# An antibody Fv against an Enterococcus italicus helix-turn-helix protein

The target is the helix-turn-helix type 11 domain-containing protein of Enterococcus italicus: MQELTIIEQSVLELIPRGGAVKRSASEIASLVGLERRDIQAVVNRLVKKGVPIVAKRDGRYIERGYYIATTEEERTKGLISLKRQQKDTEERIKLVEHADLKNWENNLKRAVSE

The starting Fv, numbered sequentially along each chain, is: VH: DVQLQESGPSLVKPSQTLSLTCSVTGDSITNVVWSWIRKFPGNRLEYMGYVYPSGSVTYNPSLKSRISITRDTSKNQYYLDLNSVTTEDTATYYCANVFFGYWGQGTLVTVSA VL: DIVLTQSPATLSVTPGNSVSLSCRASQSTEGYLHWYQQKSHESPRLLIKAATKLGSGIPSRFSGSGSGTDFTLSINSVETEDFGMYFCQQVVGNPVTFGGGTKLEIK

The predicted pose of the binder on its target:
């Protein structure tokens, strides 16, 4: 369970420690000869094995990428975007759950006229 | 663009150490994972070990007591030392980056008295 | 160790015909199975990576399929330059392992 596959070890070796330098999934993929989506899957497996990998996915390209959090500040900062996505997803689910299946179309002002 | 070349002796006596060099051009050995692989008579391929960008190594467990892989980043070379060889270590030795499919030409090493 | 079993050991074919080579793994390879061709006196050449992805510069008559533990390399309309050894390789377990090979030869 704690032993890493060769692919996992290779990807782990390429992820910078600390948030000063980041590496994108595309950069890592080109270095190990895999696809971007394979790297995302490997990162997910490493997180499940307890590696504190965080990502900055917004902002300028040079600011994006993966890094391994080394302090509580880096961990908290690295999770901000993901926590925002979680909150937005919860809100969307609640809106669809409570939508009026029967009357939603009639409740729209344009649907009332003709 | 990436080229690998094995070098070292073609004949080694039993009980001695087999030492090989892989010279890499067209890429830095600190950027990706590099390996040693050997092919025995009869076409059986065996992975021997990897060296990672950090300099860490992973060895085939069957060789772990006898093998050492090291590197010199200033020369862009990595090395194989296999201790206490026997005639069963006779093989063609390749350096390779197996993730990209780059292989050296291979060097035949015969272990014989 | 993850054992890769290739079959058949030898496959005789007339050029122009199509063939399929089998590789079976003792454990799941998570789709990270590669196929190599090695002709006499040459280094191995990557044909297929990650079970299905054609290597750079490899003719489209080569294709790979399969997942989990059962994998197939197919060669549509075999050409004379295709004769030689074919190996599968898994890159998930430690050690990395290869199959025993399939020799493709002229009938």
């Amino acid at each position: 369970m704690q032993e890493l596959t060769i692919i996992e070890q290779s990807v782990l070796e390429l992820i910078p420690r600390g948030g000063a330098v980041k590496r994108s999934a595309s950069e890592i993929a080109s270095l190990v000869g895999l696809e971007r989506r394979d790297i995302q899957a490997v990162v997910n497996r490493l997180v499940k094995k307890g590696v504190p990998i965080v990502a900055k996915r917004d902002g300028r390209y040079i600011e994006r990428g993966y890094y391994i959090a080394t302090t509580e500040e880096e961990r908290t900062k690295g999770l901000i975007s993901l926590k925002r996505q979680q909150k937005d997803t919860e809100e969307r689910i609640k809106l669809v759950e409570h939508a009026d299946l029967k009357n939603w179309e009639n409740n729209l002002k344009r649907a009332v006229s003709e | 663009d990436v080229q690998l070349q094995e070098s070292g002796p073609s004949l080694v006596k039993p009980s001695q150490t087999l030492s090989l060099t892989c010279s890499v051009t067209g890429d830095s050995i600190t950027n990706v994972v590099w390996s040693w692989i050997r092919k025995f008579p009869g076409n059986r391929l065996e992975y021997m070990g990897y060296v990672y960008p950090s300099g860490s190594v992973t060895y085939n467990p069957s060789l772990k007591s006898r093998i050492s892989i090291t590197r010199d980043t200033s020369k862009n070379q990595y090395y194989l030392d296999l201790n206490s060889v026997t005639t069963e270590d006779t093989a063609t030795y390749y350096c390779a980056n197996v993730f990209f499919g780059y292989w050296g030409q291979g060097t035949l090493v015969t272990v014989s008295a | 160790d993850i054992v890769l079993t290739q079959s058949p050991a030898t496959l005789s074919v007339t050029p122009g015909n199509s063939v399929s080579l089998s590789c079976r793994a003792s454990q799941s390879t998570e789709g990270y199975l590669h196929w190599y061709q090695q002709k006499s006196h040459e280094s191995p050449r990557l044909l297929i990576k990650a079970a299905t992805k054609l290597g750079s510069g490899i003719p489209s008559r080569f294709s790979g399929s399969g997942s989990g533990t059962d994998f197939t390399l197919s060669i549509n309309s075999v050409e004379t330059e295709d004769f030689g050894m074919y190996f599968c390789q898994q890159v998930v377990g430690n050690p990395v392992t290869f199959g025993g090979g399939t020799k493709l030869e002229i009938k």

Every structure and binding outcome here is computed, not measured.

## Heavy S54G

What heavy S54G does to predicted binding is strengthen it. The serine in CDR-H2 hydrogen-bonds to target E13, and glycine keeps a bond through its backbone. Heavy S56 now bonds to that glutamate too, and heavy N31 settles against target L31, while light V92 eases off target T5. Glycine probably lets the loop fit more closely around the carboxylate. This variant becomes the incumbent.

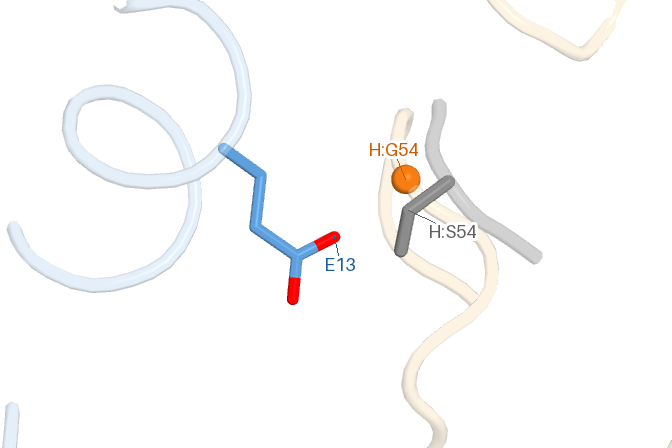
Heavy S54G beside target E13, with the old side chain in gray, the new residue in orange and the target in blue. Dashes in these pictures mark polar contacts in a single prediction; only those that persist from model to model count as bonds in the text.

## Heavy Y50N

Carrying heavy Y50N, the Fv is expected to attach about as firmly as the incumbent. The CDR-H2 tyrosine rests against target I6, which asparagine hardly reaches, and heavy N31 loses target L31. New packing may compensate: heavy V33 meets target S10, light V92 target T5, and light N94 target I6. The tyrosine stays.

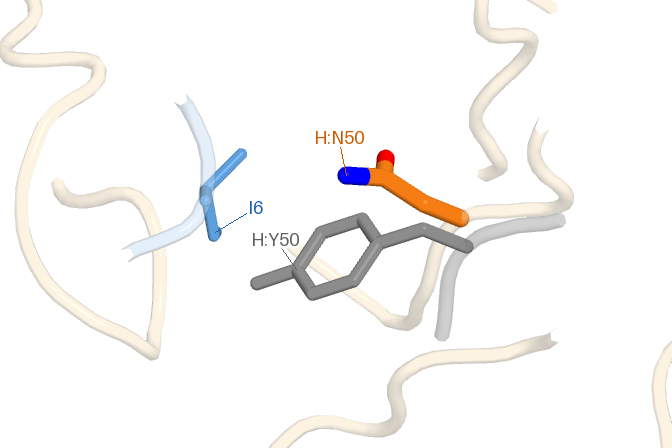
Heavy Y50N with target I6.

## Heavy N31V

In the model, heavy N31V leaves the Fv no more or less sticky. The CDR-H1 asparagine lies against target L31, whereas valine only grazes target L14 and L31. A hydrophobic side chain near these leucines apparently earns nothing unless it fits against them. The incumbent stands.

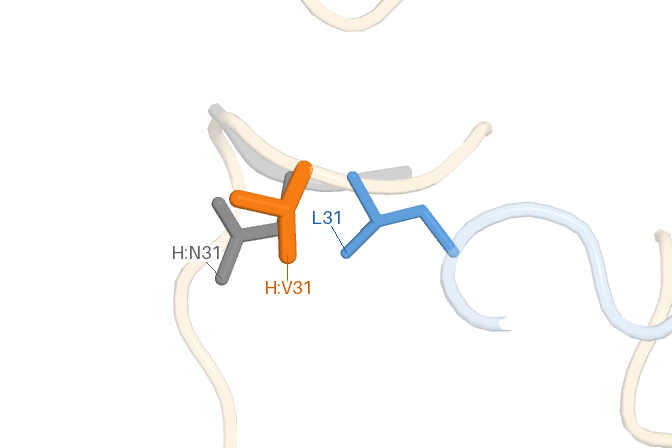
Heavy N31V with target L31.

## Light K53P

The light K53P variant is predicted to be as good a binder as the incumbent. The CDR-L2 lysine forms a salt bridge with target E35, and proline makes no lasting contact. That bridge seems to contribute little, as is common when water competes for the charges. The mutation is not kept.

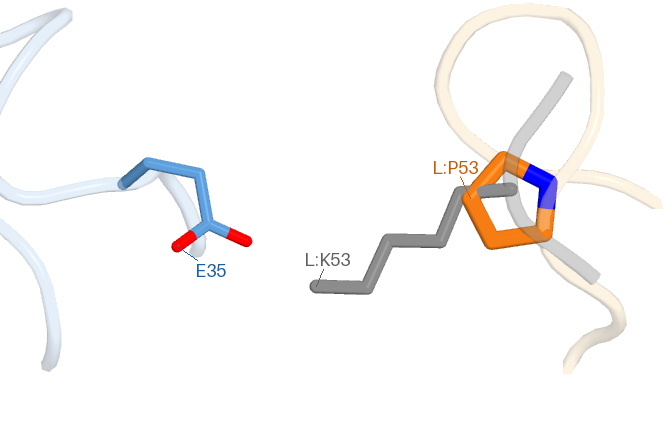
Light K53P with target E35.

## Heavy Y50W and Y52F, light E30Q and V92I

Together, heavy Y50W, heavy Y52F, light E30Q and light V92I weaken predicted binding. Heavy W50 still covers target I6, and heavy F52 keeps the tyrosine's contacts with target I6, Q9 and E13 while adding S10. Light Q30 is as marginal against target R45 as the glutamate is, and light I92 firms up a glancing contact with target T5. These contacts do not explain the loss, and no single mutation can be blamed. None is carried forward.

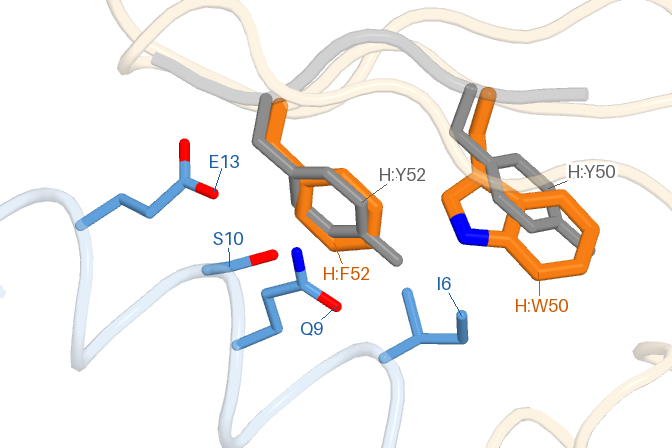
Heavy Y52F and Y50W with target I6, Q9, S10 and E13.

## Light V91G

With light V91G, the Fv is expected to attach less firmly. The CDR-L3 valine only brushes target I6 and I7, and the glycine variant cannot be placed reliably on the target, so there are no new contacts to read. The valine may support the loop or help enclose this hydrophobic patch. It stays.

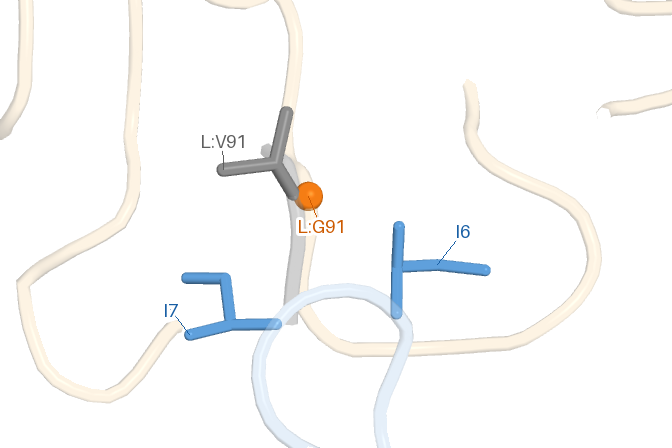
Light V91G with target I6 and I7.

## Heavy Y52R and P53R

Heavy Y52R and P53R render the modelled Fv far less sticky. In the incumbent, heavy Y52 lies across target I6, Q9 and E13, and heavy P53 against target E13 and L14. The variant has no trustworthy binding mode. Arginines might seem to suit a nearby glutamate, but losing both a flat ring and a rigid turn probably outweighs any attraction. The pair is discarded, with their separate effects unknown.

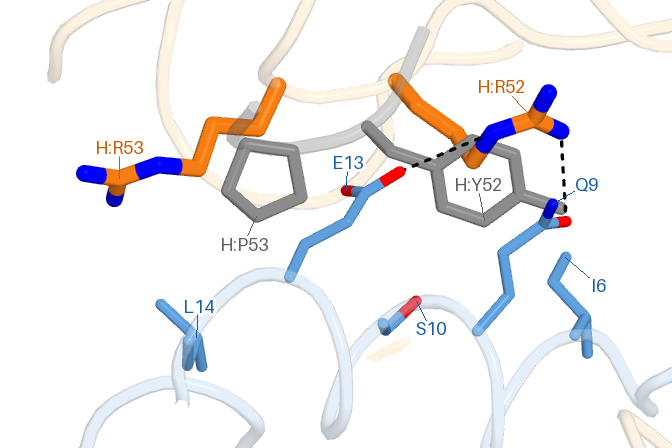
Heavy Y52R and P53R with target I6, Q9, S10, E13 and L14.

## Heavy G54D

The heavy G54D variant is computed to be a far worse binder than the incumbent. Glycine offers its backbone to target E13; with aspartate, the geometry of the complex becomes uncertain. A likely cause is a carboxylate placed beside another carboxylate, in a turn that also has little room. Glycine stays.

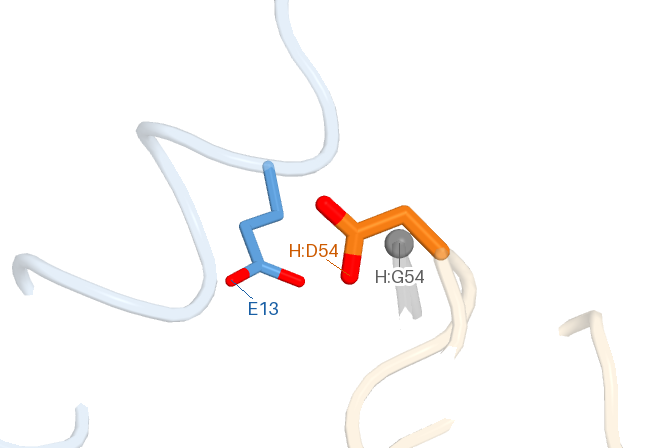
Heavy G54D, laid onto the earlier design's pose, with target E13.

## Light V92H

Light V92H leaves predicted binding about where it is. Valine and histidine both skim target T5 and I6 from CDR-L3. Nearby, light N94 gains packing against target I6 and a hydrogen bond to the backbone of target L4, without any evident benefit. The incumbent is unchanged.

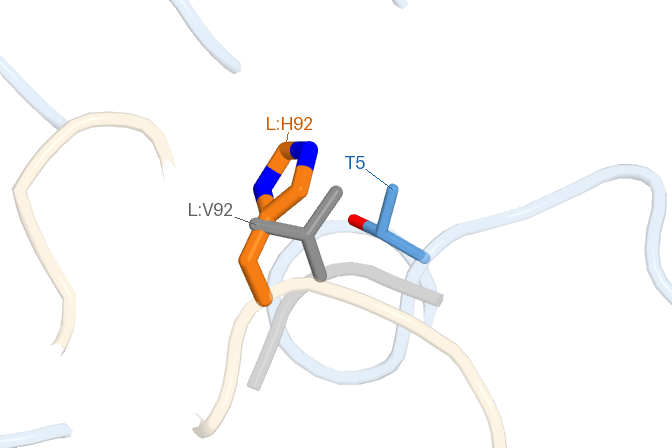
Light V92H with target T5.

## Heavy G54H

Carrying heavy G54H, the Fv is predicted to hold on less firmly. Where glycine makes its backbone bond to target E13, histidine yields no dependable placement. Histidine is not acidic, so charge repulsion cannot be the whole story here. Since even serine does less well than glycine, I suspect a constraint of space or backbone conformation. Glycine again stays.

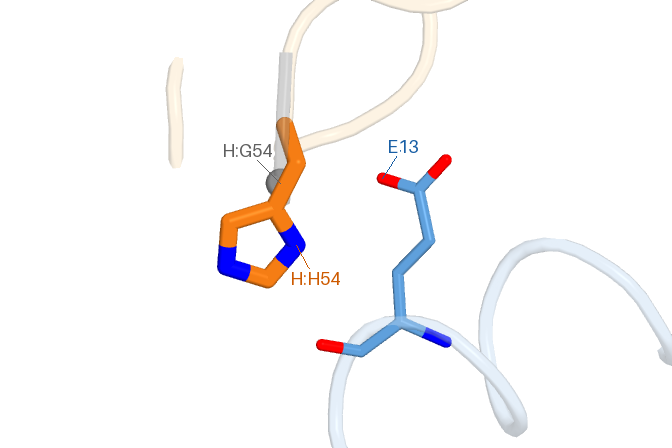
Heavy G54H with target E13.

## Heavy P53S

Heavy P53S makes the modelled Fv neither more nor less sticky. Proline sits against target E13 and L14, which serine only grazes, while heavy V33 picks up target S10. The proline is retained but looks replaceable, so its removal alone is unlikely to explain the result with the arginine pair.

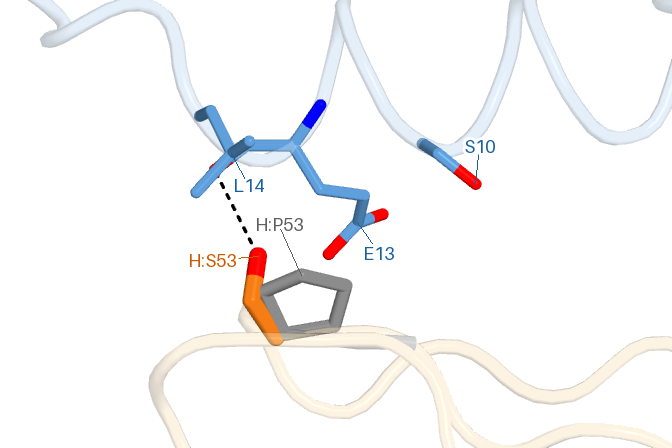
Heavy P53S with target S10, E13 and L14.

## Heavy V32T

The heavy V32T variant is predicted to be a better binder than the incumbent. The CDR-H1 valine simply leans on target L31; threonine, nearly the same shape, hydrogen-bonds to that residue's backbone. The backbone of heavy G55 also gains a bond to target E13. Target L31 lies near the end of a helix, where carbonyls often lack partners, which may be why a hydroxyl suits the spot. This is the new incumbent.

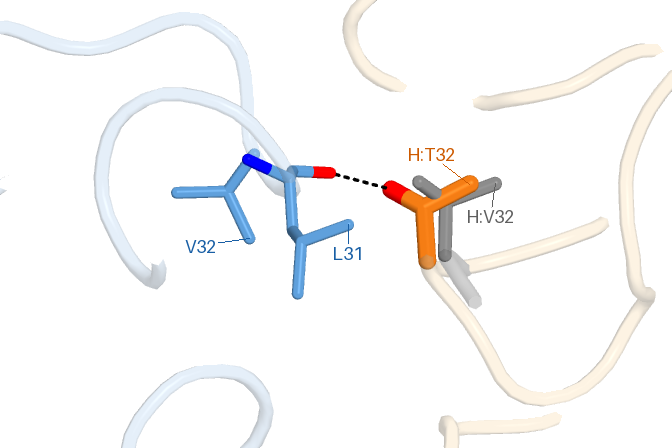
Heavy V32T with target L31 and V32.

## Heavy N31T

What heavy N31T does to computed binding is weaken it. The asparagine's packing against target L31 gives way to faint contact with target L14 and L31. Valine makes the same exchange at no cost in the earlier background, so the contacts alone do not explain this result. Asparagine is kept.

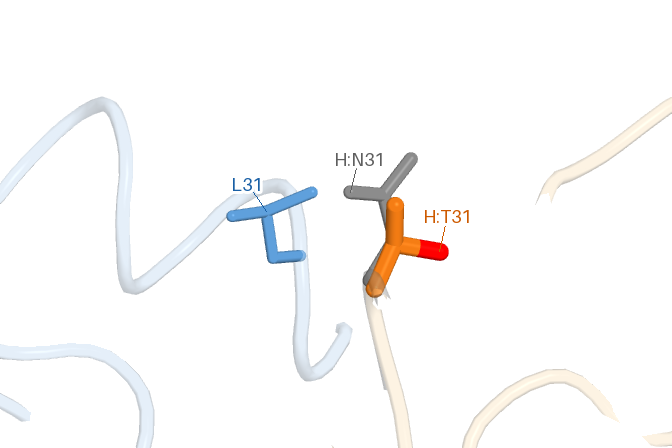
Heavy N31T with target L31.

## Heavy Y52F and F100K

With heavy Y52F and F100K, the Fv is expected to attach more firmly. Heavy F52 covers target I6, Q9, S10 and E13 just as the tyrosine does. In CDR-H3, heavy F100 lies over target L31, V32 and G33; lysine keeps the G33 contact and hydrogen-bonds to the backbone of target L31. Heavy T32 shifts its bond from that backbone to the backbone of target V32, and packs there too. Heavy F99 takes over from heavy V98 against target I6, and heavy G55 loses its bond to target E13.

An ammonium group plausibly suits the carbonyls at a helix end, although this variant does not separate the lysine's effect from the phenylalanine's. Both enter the incumbent.

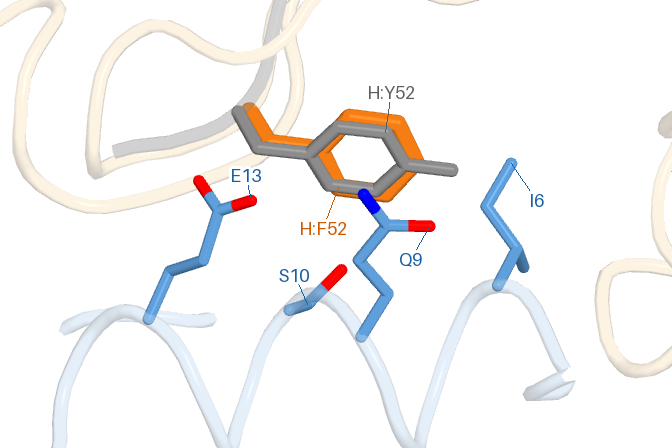
Heavy Y52F with target I6, Q9, S10 and E13.

## Heavy T32I, G54A, S56D and F99Y

Heavy T32I, G54A, S56D and F99Y render the Fv far less sticky in the model. No reliable complex emerges, so we can reason only from the incumbent. Isoleucine removes the hydroxyl at a position that bonds to the backbone of target V32. Alanine and aspartate bring bulk and negative charge to the loop holding target E13. Tyrosine adds a polar group to a ring lying among target I6, I7, V32, G33 and L34. Any of these could hurt, and all are dropped.

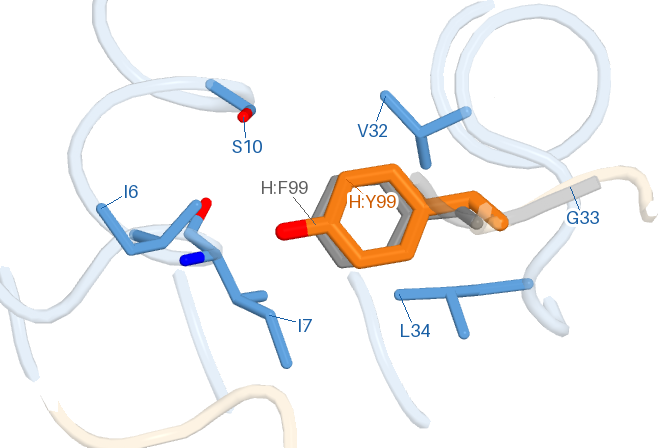
Heavy F99Y with target I6, I7, S10, V32, G33 and L34.

## Light V92Y

The light V92Y variant is computed to bind as well as the incumbent. Valine at this stage touches target T5 and shares a main-chain hydrogen bond with target I6; tyrosine keeps only the T5 packing. Heavy V98 regains target I6, and light E30 loses a salt bridge to target R45. As with histidine, a larger side chain is tolerated without advantage, and the incumbent stands.

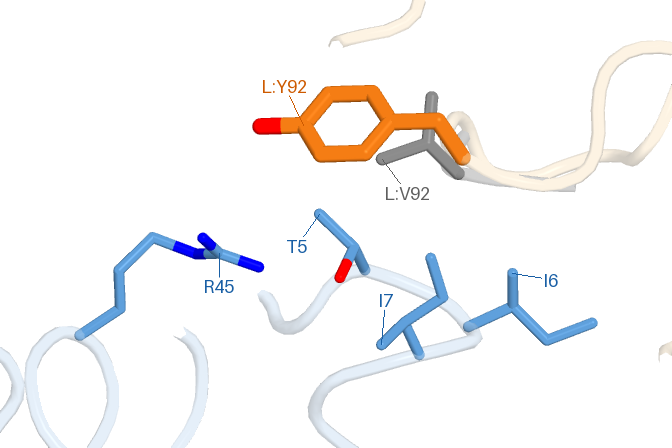
Light V92Y with target T5, I6, I7 and R45.

## Heavy Y50D and F99L, light V91F and V92Y

Together, heavy Y50D, heavy F99L, light V91F and light V92Y strengthen predicted binding. Light F91 packs against target I7, which valine only brushes. Heavy L99 keeps target I6 and V32 but gives up I7, G33 and L34. Heavy D50 largely withdraws from target I6, and light Y92 just grazes target T5, without the main-chain bond to I6.

Around them, heavy V33 meets target I6, and heavy K100 adds packing against target V32 and a bond to the backbone of target S30. Heavy T32 loses its hold on target V32, and light E30 its bridge to target R45.

One reading is a trade of volume, with a smaller heavy residue 99 making room for a larger light residue 91. Only light V92Y has been tried alone, with no clear effect, so the gain belongs to the set. All four are carried forward.

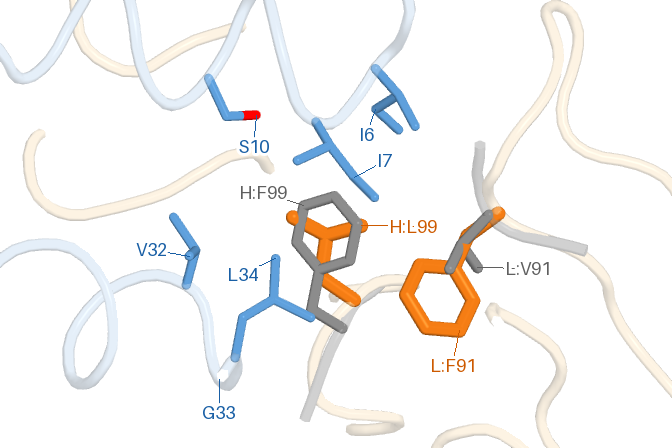
Heavy F99L and light V91F with target I6, I7, S10, V32, G33 and L34.

## The mutations carried forward

The best design combines heavy V32T, Y50D, Y52F, S54G, F99L and F100K with light V91F and V92Y. It is predicted to bind far better than the starting Fv, and its interface is modelled with confidence.

Its sequence is: VH: DVQLQESGPSLVKPSQTLSLTCSVTGDSITNTVWSWIRKFPGNRLEYMGDVFPGGSVTYNPSLKSRISITRDTSKNQYYLDLNSVTTEDTATYYCANVLKGYWGQGTLVTVSA VL: DIVLTQSPATLSVTPGNSVSLSCRASQSTEGYLHWYQQKSHESPRLLIKAATKLGSGIPSRFSGSGSGTDFTLSINSVETEDFGMYFCQQFYGNPVTFGGGTKLEIK

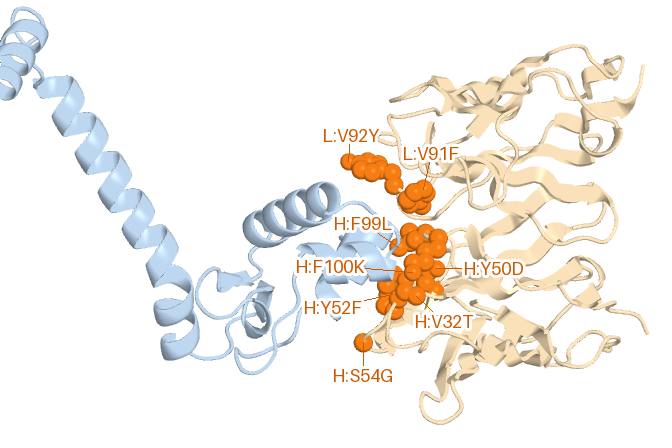
The whole final complex, with the target in pale blue, the Fv in pale orange and the side chains that differ from the start as orange spheres.

## What this target wants from a binder

The predictions favor hydrophobic cover over target I6 and I7, supplied here by heavy V33, F52 and L99 with light F91 and V96. Heavy position 52 works with an aromatic ring lying along target Q9, S10 and E13, and appears not to need a hydroxyl. Light Y32 covers target I7 and L34 and bonds to target D38, though no variant tests its importance.

At target E13, they favor a compact, uncharged loop, with the backbone of heavy G54 and the neighbouring heavy S56 providing hydrogen bonds. At the helix end formed by target S30 to V32, they favor donors that can reach the backbone. Threonine at heavy 32 helps on its own, and lysine at heavy 100 fills that role in the final design, with heavy N31 resting against target L31.

The predictions argue against acid or bulk at heavy 54, paired arginines at heavy 52 and 53, threonine at heavy 31 and glycine at light 91. They are more forgiving at heavy 50, heavy 53 and light 92, and the salt bridges to target E35 and R45 each appear dispensable.